Substitutions in a minibinder against an HpcH/HpaI aldolase/citrate lyase domain

The target was an HpcH/HpaI aldolase/citrate lyase domain-containing protein from Mycoplasmatota.

Target sequence: MRKSLLFIPANHPGMLQNVDIFDADGIIFDLEDGVALTEKDAAMDLLASFFKHFHLKNIEKIVRINEINDLDLIMCEQIDTVCLPKADTDVLKLLDKKLSTLEKKYRLTHKIQVIALIETPESILNALSIAKQPRVNGLLLGAEDLSTYLGVRRTLEGKEIEFARNMVIYAAKSMGIDAIDTPFTDTNDIDGLNKDIEYAKQLGMNAKACIHPNQIESVNHLFRPSQEDILFAQKILLAKEQADREGLGAFSVDGKMVDKPIIDRALQIIKASKE

Starting binder sequence: DLSEFFAKPENPREADVDELQYELLQELKPYFSPRQLLQVWNLSDRVPEMETEEELDEAIEEFERELSKDASPEVLELMPKIVERQRQMFEILQ

Predicted complex (target, then binder):
């Protein structure tokens, strides 16, 4: 289960060389908007060299491609996931065919997964159809591109992207895949970041993209169940054991009725706390 | 062998600094927490933007103060090496 994904421009060796110290669950090596058009060929050469010389363990390695044919130049065993910008179902089908060809060509020992970047009004409305596409195991909201399409300004409160967040969350949850929140763009505002994470988590996001290493600790910490949540979940499960001995299908904890959905949520919280 | 990765014909001084930073951070990994490694990285990342030794001295002083708050004896013993490497990086870039 992902929590933090760090974007790193693929043309910056100083950033690439240090990915193993940033403590992110995954790195998104960016060949798209993070790299100037005149530098994309050099970025692909550098990234291929990076994968040849650095062997990263316990880190998901994700590449945000600029176009599908980028994969011909960079594919290797180290790549776990491809991030597709401006995802739509037709492009995702083409990507699936391309990845199947490359998996065979390079004799990969794993199946390449896909994160679909949902960043247009149309893709928000089609989020479930996108989530159903082959290989898709995460939906990532791109709020900066989306707000430009909508003609709205980003705010700390995030009202302008609330509908988009919910559409991504519902589509991702219906497929049992990751709901990944948009980056927080003010890299100097940790308090604002923390509020944004807490709000996104409250809506149902389980992960967040980062654009600076200083954001990773907050994302990793705040997407874990709180100690209060863990203690309450433990209390529910103890009460469930007693209720089962008495043959009761419903019971009370701290003045609140507890039934199967609440028990199931308590089990999910305990499982997440051990991850 | 990382020499081909660090070889940058357009920015040879920056490549030298990158290699020194990489070597330092790898030496620190067994003793430093992720938060402490990030503190070292953040200092290194600021060095290319510094124009004067006074700016470097101020950044180093802040770094030493923050790192010392919860540092083990091993972390404290390595602090002078970290500082020396930052000064070396600054000198190369000037």
């Amino acid at each position: 289960m992902r929590k933090s994904l760090l974007f790193i421009p693929a043309n910056h060796p100083g950033m690439l060389q240090n990915v193993d110290i940033f403590d992110a669950d995954g790195i998104i090596f960016d060949l798209e908007d993070g790299v100037a058009l005149t530098e994309k060929d050099a970025a692909m050469d550098l990234l291929a060299s990076f994968f040849k010389h650095f062997h990263l363990k316990n880190i998901e390695k994700i590449v945000r491609i600029n176009e599908i044919n980028d994969l011909d130049l960079i594919m290797c065993e180290q790549i776990d996931t491809v991030c597709l910008p401006k995802a739509d179902t037709d492009v995702l089908k083409l990507l699936d065919k391309k990845l199947s060809t490359l998996e065979k060509k390079y004799r990969l020992t794993h199946k390449i997964q896909v994160i679909a970047l949902i960043e247009t009004p149309e893709s928000i409305l089609n989020a479930l159809s996108i989530a159903k596409q082959p290989r898709v195991n995460g939906l990532l909201l791109g709020a900066e591109d989306l707000s430009t399409y909508l003609g709205v300004r980003r705010t700390l409160e995030g009202k302008e992207i609330e509908f988009a967040r919910n559409m991504v969350i519902y589509a991702a949850k219906s497929m049992g895949i990751d709901a990944i929140d948009t980056p927080f763009t003010d890299t100097n505002d940790i308090d604002g970041l923390n509020k944004d994470i807490e709000y996104a988590k409250q809506l149902g996001m389980n992960a967040k993209a980062c654009i600076h290493p200083n954001q990773i600790e907050s994302v990793n910490h705040l997407f874990r169940p709180s100690q209060e949540d863990i203690l309450f979940a433990q209390k529910i499960l103890l009460a469930k054991e007693q209720a089962d001995r008495e043959g009761l299908g419903a019971f009370s904890v701290d003045g609140k009725m507890v039934d199967k959905p609440i028990i199931d949520r308590a089990l999910q919280i305990i499982k997440a706390s051990k991850e | 062998d990382l020499s081909e990765f660090f070889a940058k014909p357009e920015n040879p001084r920056e490549a030298d600094v990158d290699e020194l930073q990489y070597e330092l951070l790898q030496e620190l990994k067994p003793y430093f927490s992720p938060r402490q490694l990030l503190q070292v990285w953040n200092l290194s990342d600021r060095v290319p933007e510094m124009e004067t030794e006074e700016e470097l001295d101020e950044a180093i002083e802040e770094f030493e103060r923050e790192l010392s708050k919860d540092a083990s004896p091993e972390v404290l013993e390595l602090m002078p090496k970290i500082v020396e490497r930052q000064r070396q990086m600054f000198e190369i870039l000037q």

Nothing was measured at the bench; every structure and every effect on binding was predicted by a model.

When p.Phe5Thr/p.Gln21Thr was introduced into the starting binder, the predicted complex was weaker. Phe5, in the binder's first helix, had rested against target Pro13, Leu46, Phe50 and Phe54, a nonpolar patch with which threonine kept no stable contact. Gln21, in the second helix, had hydrogen-bonded to target Gln17 and Asn18, whereas the shorter threonine only grazed Asn18. The binder also shifted on the target. Either substitution could have been responsible, and the starting design remained the running best.

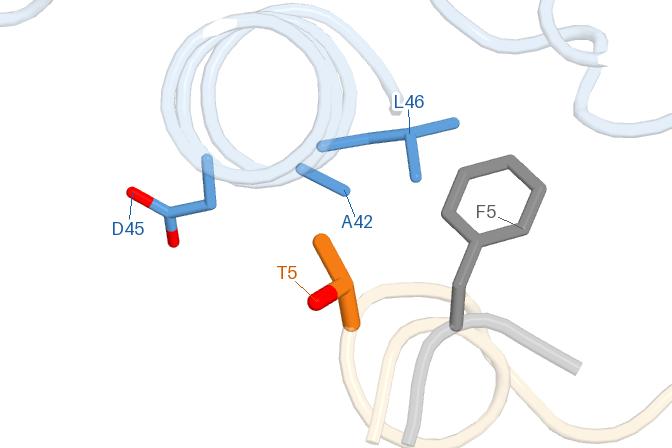
Close-up of p.Phe5Thr near target Ala42, Asp45 and Leu46, with the old binder laid onto the new pose, the old side chain gray, the new one orange and target residues blue. Throughout, dashed lines are the polar contacts of just the one model drawn; the text goes by what most predictions agree on, which may be fewer bonds.

According to the model, p.Phe6Ser/p.Lys8Asn likely had little effect on binding. In the binder's first helix, position 6 only brushed target Gln17 with either side chain, while Asn8 gave up the contact that Lys8 had made with target Pro13. Binder Gln21 lost its hydrogen bond to target Gln17, but binder Phe5 gained contact with target Leu16 and Gln17, which may have compensated. The mutant was not kept.

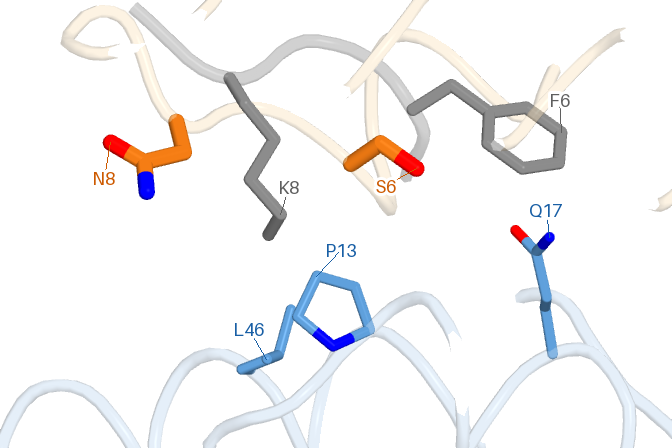
Close-up of p.Phe6Ser/p.Lys8Asn with target Pro13, Gln17 and Leu46.

Making p.Lys8Leu in the running best sent predicted binding sharply down. Lysine had lain against target Pro13, but with leucine the model could not place the binder reliably, leaving no new contacts to interpret. Since asparagine had been tolerated in the preceding mutant, loss of the charge or of the Pro13 contact seemed an insufficient explanation. This position may simply have preferred a polar side chain. Lys8 stayed.

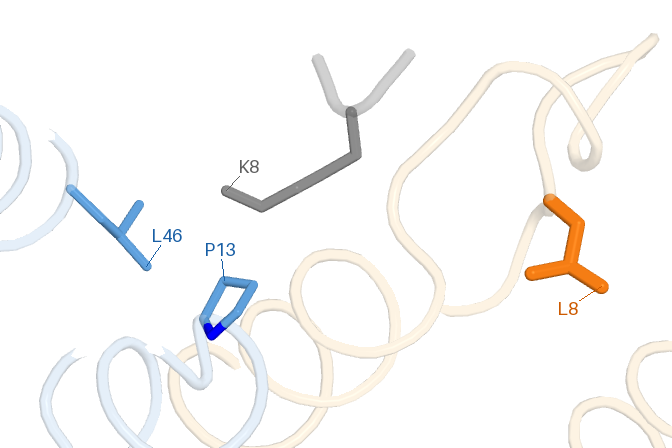
Close-up of p.Lys8Leu with target Pro13 and Leu46, the mutant laid onto the earlier design's pose.

Under p.Asp16Glu/p.Leu38Ile, predicted binding was better. Binder position 16, in the second helix, made no lasting contact with the target as either acid. In the third helix, Leu38 had touched target Phe22, Pro213 and Asn214, and isoleucine retained the nonpolar partners while releasing Asn214. Binder Phe5 exchanged target Pro13 for Ser49, and binder Trp41 lost target Ile21. These contacts did not clearly explain the gain, and neither substitution was tested alone. Both were carried into the new running best.

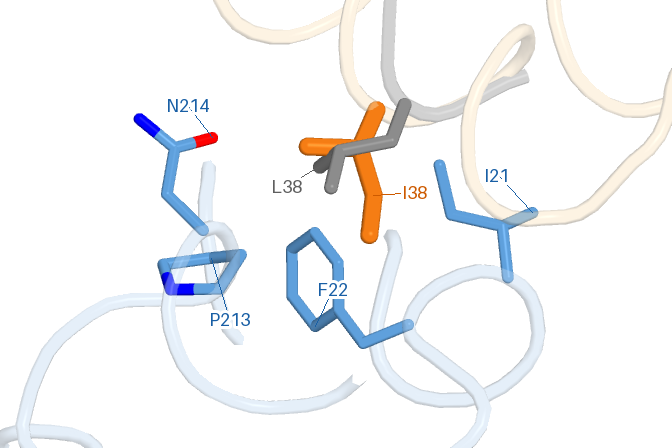
Close-up of p.Leu38Ile with target Ile21, Phe22, Pro213 and Asn214.

The mutant p.Glu4Gln/p.Gln21Val probably bound much less tightly, in the model's estimate. In the running best, Glu4 of the first helix lay against target His53 and hydrogen-bonded to it, an interaction that the neutral glutamine did not maintain. Valine at binder position 21 had no polar group to offer target Gln17 and Asn18, and binder Phe5 also lost target Leu46 and Phe50. Both mutants that shortened Gln21 had thus fared worse, suggesting a need for its long amide side chain, although each carried another substitution. The running best was unchanged.

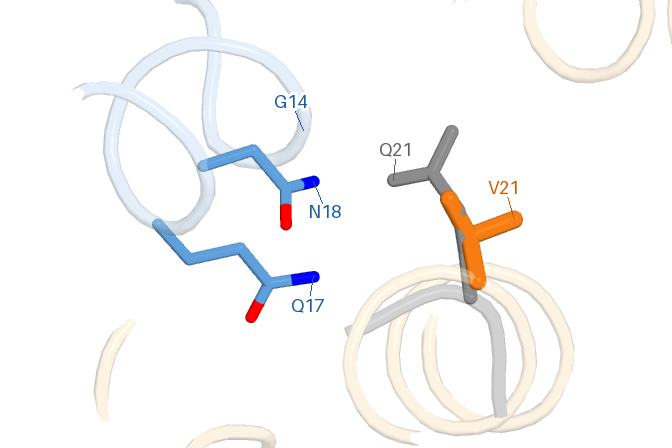
Close-up of p.Gln21Val with target Gly14, Gln17 and Asn18.

When p.Ile82Val was introduced, the modelled complex was essentially no different. This position, in the binder's fifth helix, had no persistent contact with the target before or after. Removing a methyl group away from the interface apparently mattered little, and the substitution was not retained.

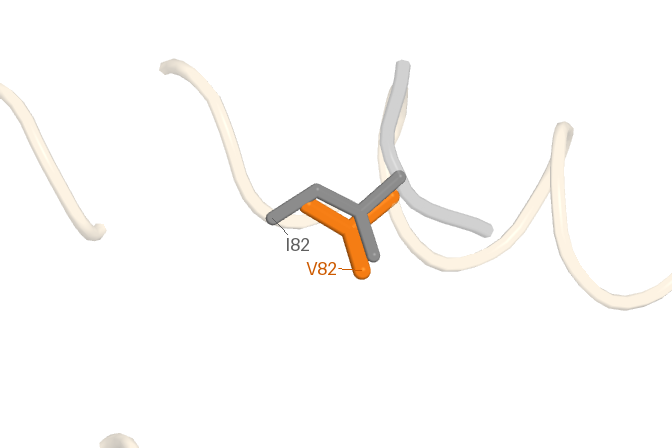
Close-up of p.Ile82Val, with no target residue near enough to be drawn.

From what the model indicated, p.Leu2Phe likely diminished binding greatly. Leu2, in the loop at the binder's amino terminus, had nestled against target His53 and Phe54. Phenylalanine was found against target Ile211 instead, while binder Glu4 and Phe5 both lost their hold on target His53. The larger, rigid ring may have fitted poorly where leucine had sat, displacing its neighbours as well. Leu2 was kept.

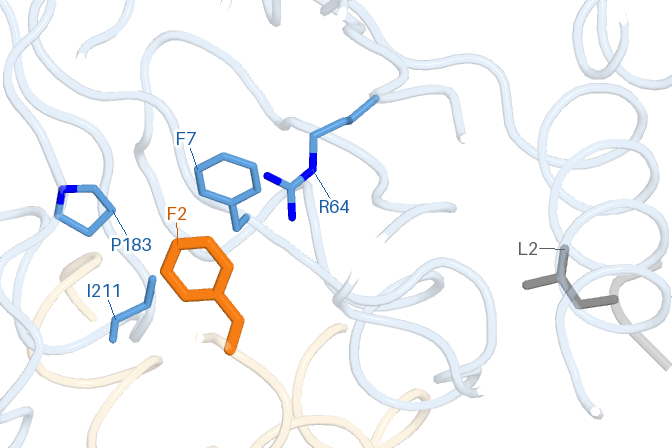
Close-up of p.Leu2Phe with target Phe7, Arg64, Pro183 and Ile211, the old binder laid onto the new pose.

With p.Tyr22Leu made in the binder, predicted binding fell steeply. Tyr22, in the second helix, had leaned on target Gln17 and Phe54, and the mutant yielded no trustworthy arrangement of the complex. A broad aromatic ring can lie against both an amide and another ring, which the smaller, branched leucine presumably could not reproduce. The running best kept its tyrosine.

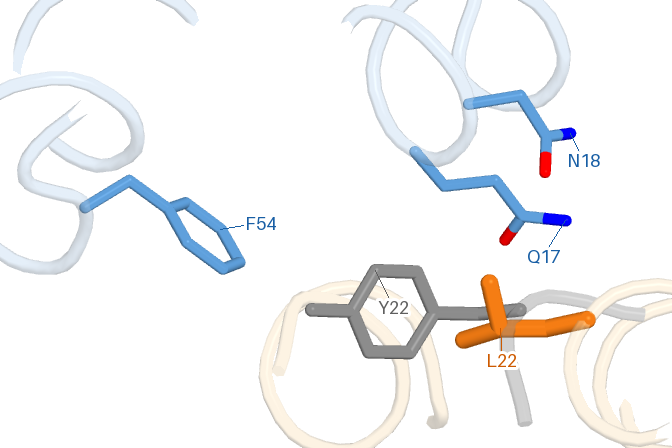
Close-up of p.Tyr22Leu with target Gln17, Asn18 and Phe54.

Under p.Asp18Leu, binding was predicted to be better. Asp18, in the binder's second helix, had been linked to target Gln17 by a backbone hydrogen bond. Leucine preserved that bond and added side-chain packing against target Pro13 and Gln17. Binder Phe5 also picked up target Pro13 and Leu16, though it left His53, and binder Glu4 formed a salt bridge with target Lys52. A nonpolar side chain plausibly covered the proline ring better than a carboxylate, which is costly to shield from water. This mutant became the running best.

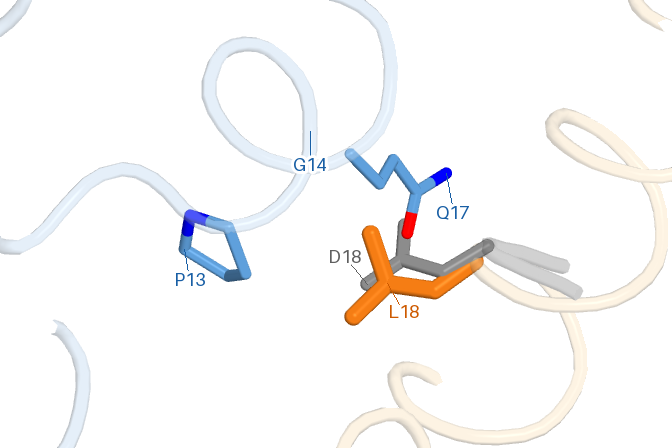
Close-up of p.Asp18Leu with target Pro13, Gly14 and Gln17.

By prediction, p.Pro34Leu probably left the binder holding the target far less tightly. Pro34, early in the third helix, had sat against target Asp23. Leucine kept that contact and also reached target Ile21, but in the second helix binder Leu25 lost Ile21 and binder Gln26 lost its hydrogen bond to target Asp20. The added bulk, or the loss of proline's backbone constraint, may have unsettled the neighbouring contacts. The substitution was dropped.

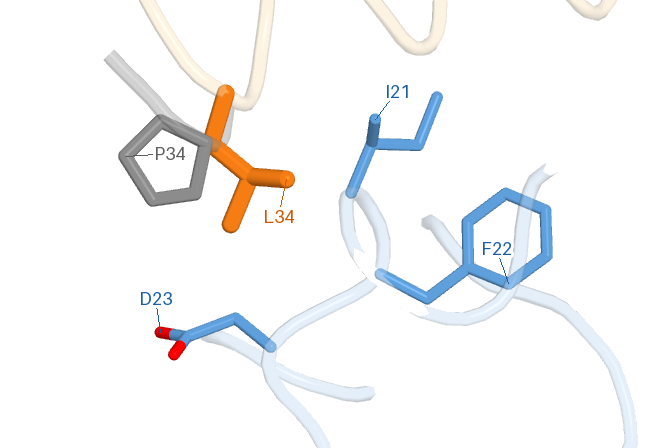
Close-up of p.Pro34Leu with target Ile21, Phe22 and Asp23.

When p.Phe6Tyr/p.Trp41Phe was introduced, the computed complex was tighter. Binder Phe6 had only skimmed target Gln17, whereas tyrosine, with its added hydroxyl, hydrogen-bonded to it. In the third helix, Phe41 kept tryptophan's contacts with target Met15, Asn18 and Phe22, but gave up Pro213 and a hydrogen bond to the backbone of target Gly14. Binder Asp1 also gained a backbone hydrogen bond to target His53, and binder Lys8 met target Asp45. The credit could not be divided between the substitutions, and both entered the running best.

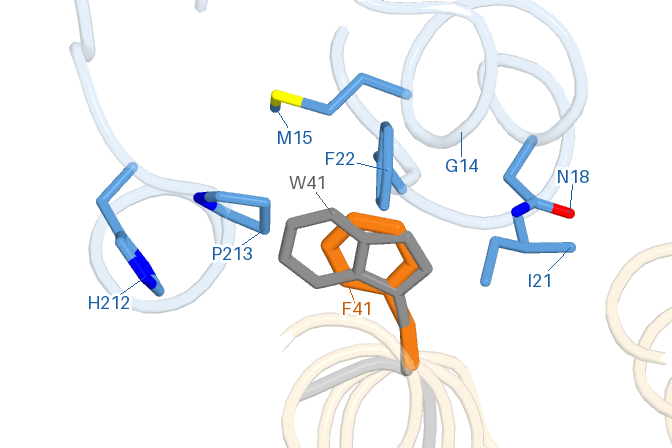
Close-up of p.Trp41Phe with target Gly14, Met15, Asn18, Ile21, Phe22, His212 and Pro213.

In the model, p.Asp1Thr/p.Pro34Met likely diminished binding severely. Threonine at the binder's terminus lost the backbone hydrogen bond to target His53 and scarcely reached that residue, while Met34 touched target Asp23 as proline had. Some contacts appeared elsewhere, but binder Leu2, Glu4 and Lys8 parted from target His53, Lys52 and Asp45, respectively. The result agreed with a preference for proline at position 34, though the terminal substitution could also have contributed. Neither was kept.

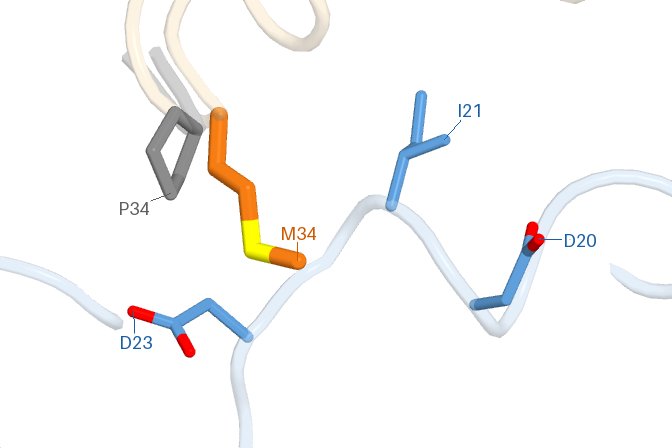
Close-up of p.Pro34Met with target Asp20, Ile21 and Asp23.

With p.Phe41His made in the running best, predicted binding stayed about where it was. Histidine still lay against target Met15 and Phe22, and it turned the contact with target Asn18 into a hydrogen bond. Binder Gln21 meanwhile lost its own bond to Asn18, and binder Leu25 moved from target Ile21 to Asn18. One polar interaction seemed to have been traded for another, with either ring serving for packing. Phe41 remained.

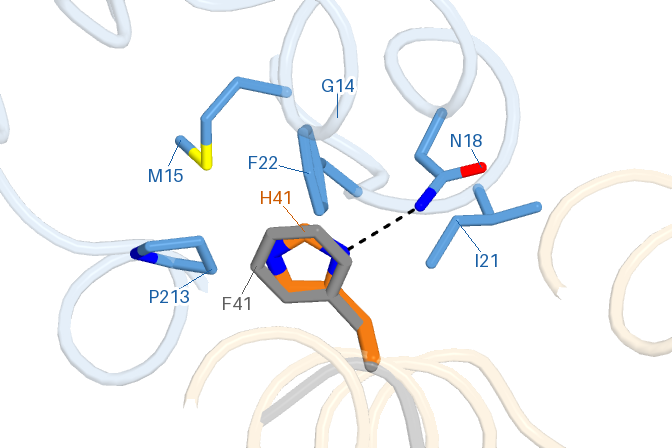
Close-up of p.Phe41His with target Gly14, Met15, Asn18, Ile21, Phe22 and Pro213.

Under p.Leu37Ala/p.Phe41Ala, modelled binding was worse. In the binder's third helix, Ala37 still touched target Ile21 as leucine had, but Ala41 lost target Met15 and Phe22 and only grazed Asn18 and Ile21. Binder Gln21 also lost its bond to target Asn18, and binder Lys29 its contact with target Ile21. The methyl groups probably left this surface underfilled, although the cost of each truncation was not separated. The running best stood.

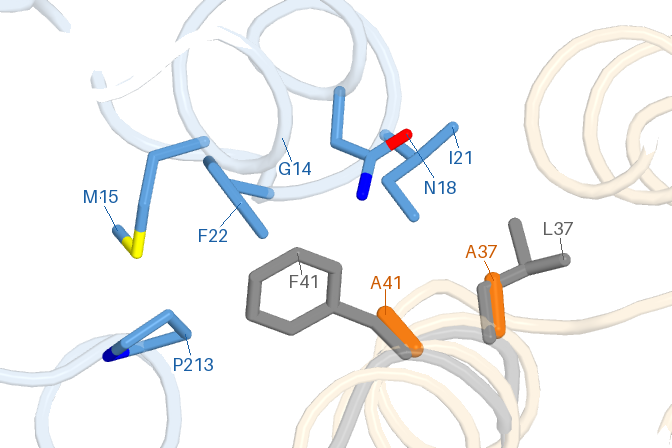
Close-up of p.Leu37Ala/p.Phe41Ala with target Gly14, Met15, Asn18, Ile21, Phe22 and Pro213.

The mutant p.Gln26Ile/p.Ile38Val probably bound less tightly, the model suggested. Gln26, in the binder's second helix, had hydrogen-bonded to target Asp20, which isoleucine could not do. Val38 kept the contacts with target Phe22 and Pro213, though with a smaller side chain. The missing hydrogen bond was the more visible explanation, but looser packing could not be excluded. The mutant was set aside.

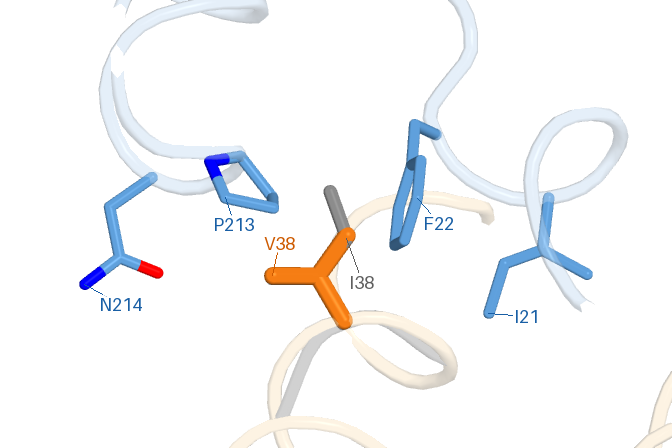
Close-up of p.Ile38Val with target Ile21, Phe22, Pro213 and Asn214.

The best design overall therefore carried p.Phe6Tyr/p.Asp16Glu/p.Asp18Leu/p.Leu38Ile/p.Trp41Phe. It was predicted to bind far better than the starting design, with a confidently modelled interface.

Final binder sequence: DLSEFYAKPENPREAEVLELQYELLQELKPYFSPRQLIQVFNLSDRVPEMETEEELDEAIEEFERELSKDASPEVLELMPKIVERQRQMFEILQ

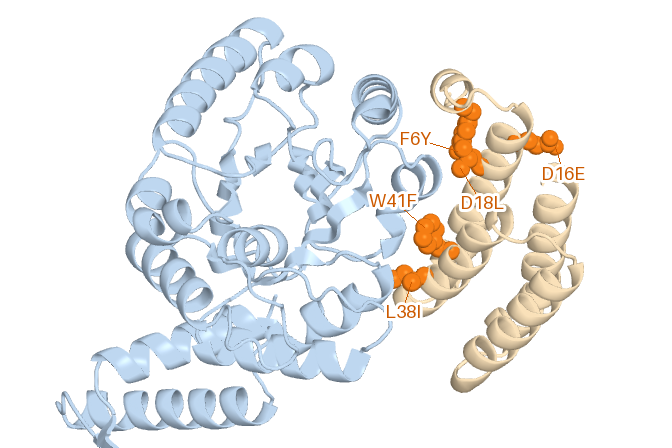
The whole final complex, with the target pale blue, the binder pale orange and the side chains that differ from the start as orange spheres.

For this target, the predictions favored nonpolar cover of two surfaces. On one, binder Leu2, Phe5, Leu18 and Tyr22 lay across target Pro13, Leu46, Phe50 and Phe54. Single substitutions supported leucine at positions 2 and 18 and the aromatic ring at 22. On the other, binder Leu25, Leu37, Ile38 and Phe41 covered target Met15, Ile21, Phe22 and Pro213, with histidine an acceptable alternative at 41.

The favored design also supplied polar partners: binder Tyr6 for target Gln17, binder Gln21 for target Gln17 and Asn18, binder Gln26 for target Asp20, and binder Glu4 for target Lys52 and His53. The evidence for these came from paired substitutions. Salt bridges from binder Lys29 and Arg35 to target Asp20 and Glu217 persisted but were never tested. The predictions argued against phenylalanine at binder position 2, leucine at 8 or 22, and larger nonpolar residues in place of Pro34. Less certainly, they also disfavored shortening Phe5 or Gln21, removing the amide at 26, and reducing Leu37 and Phe41 together to alanine.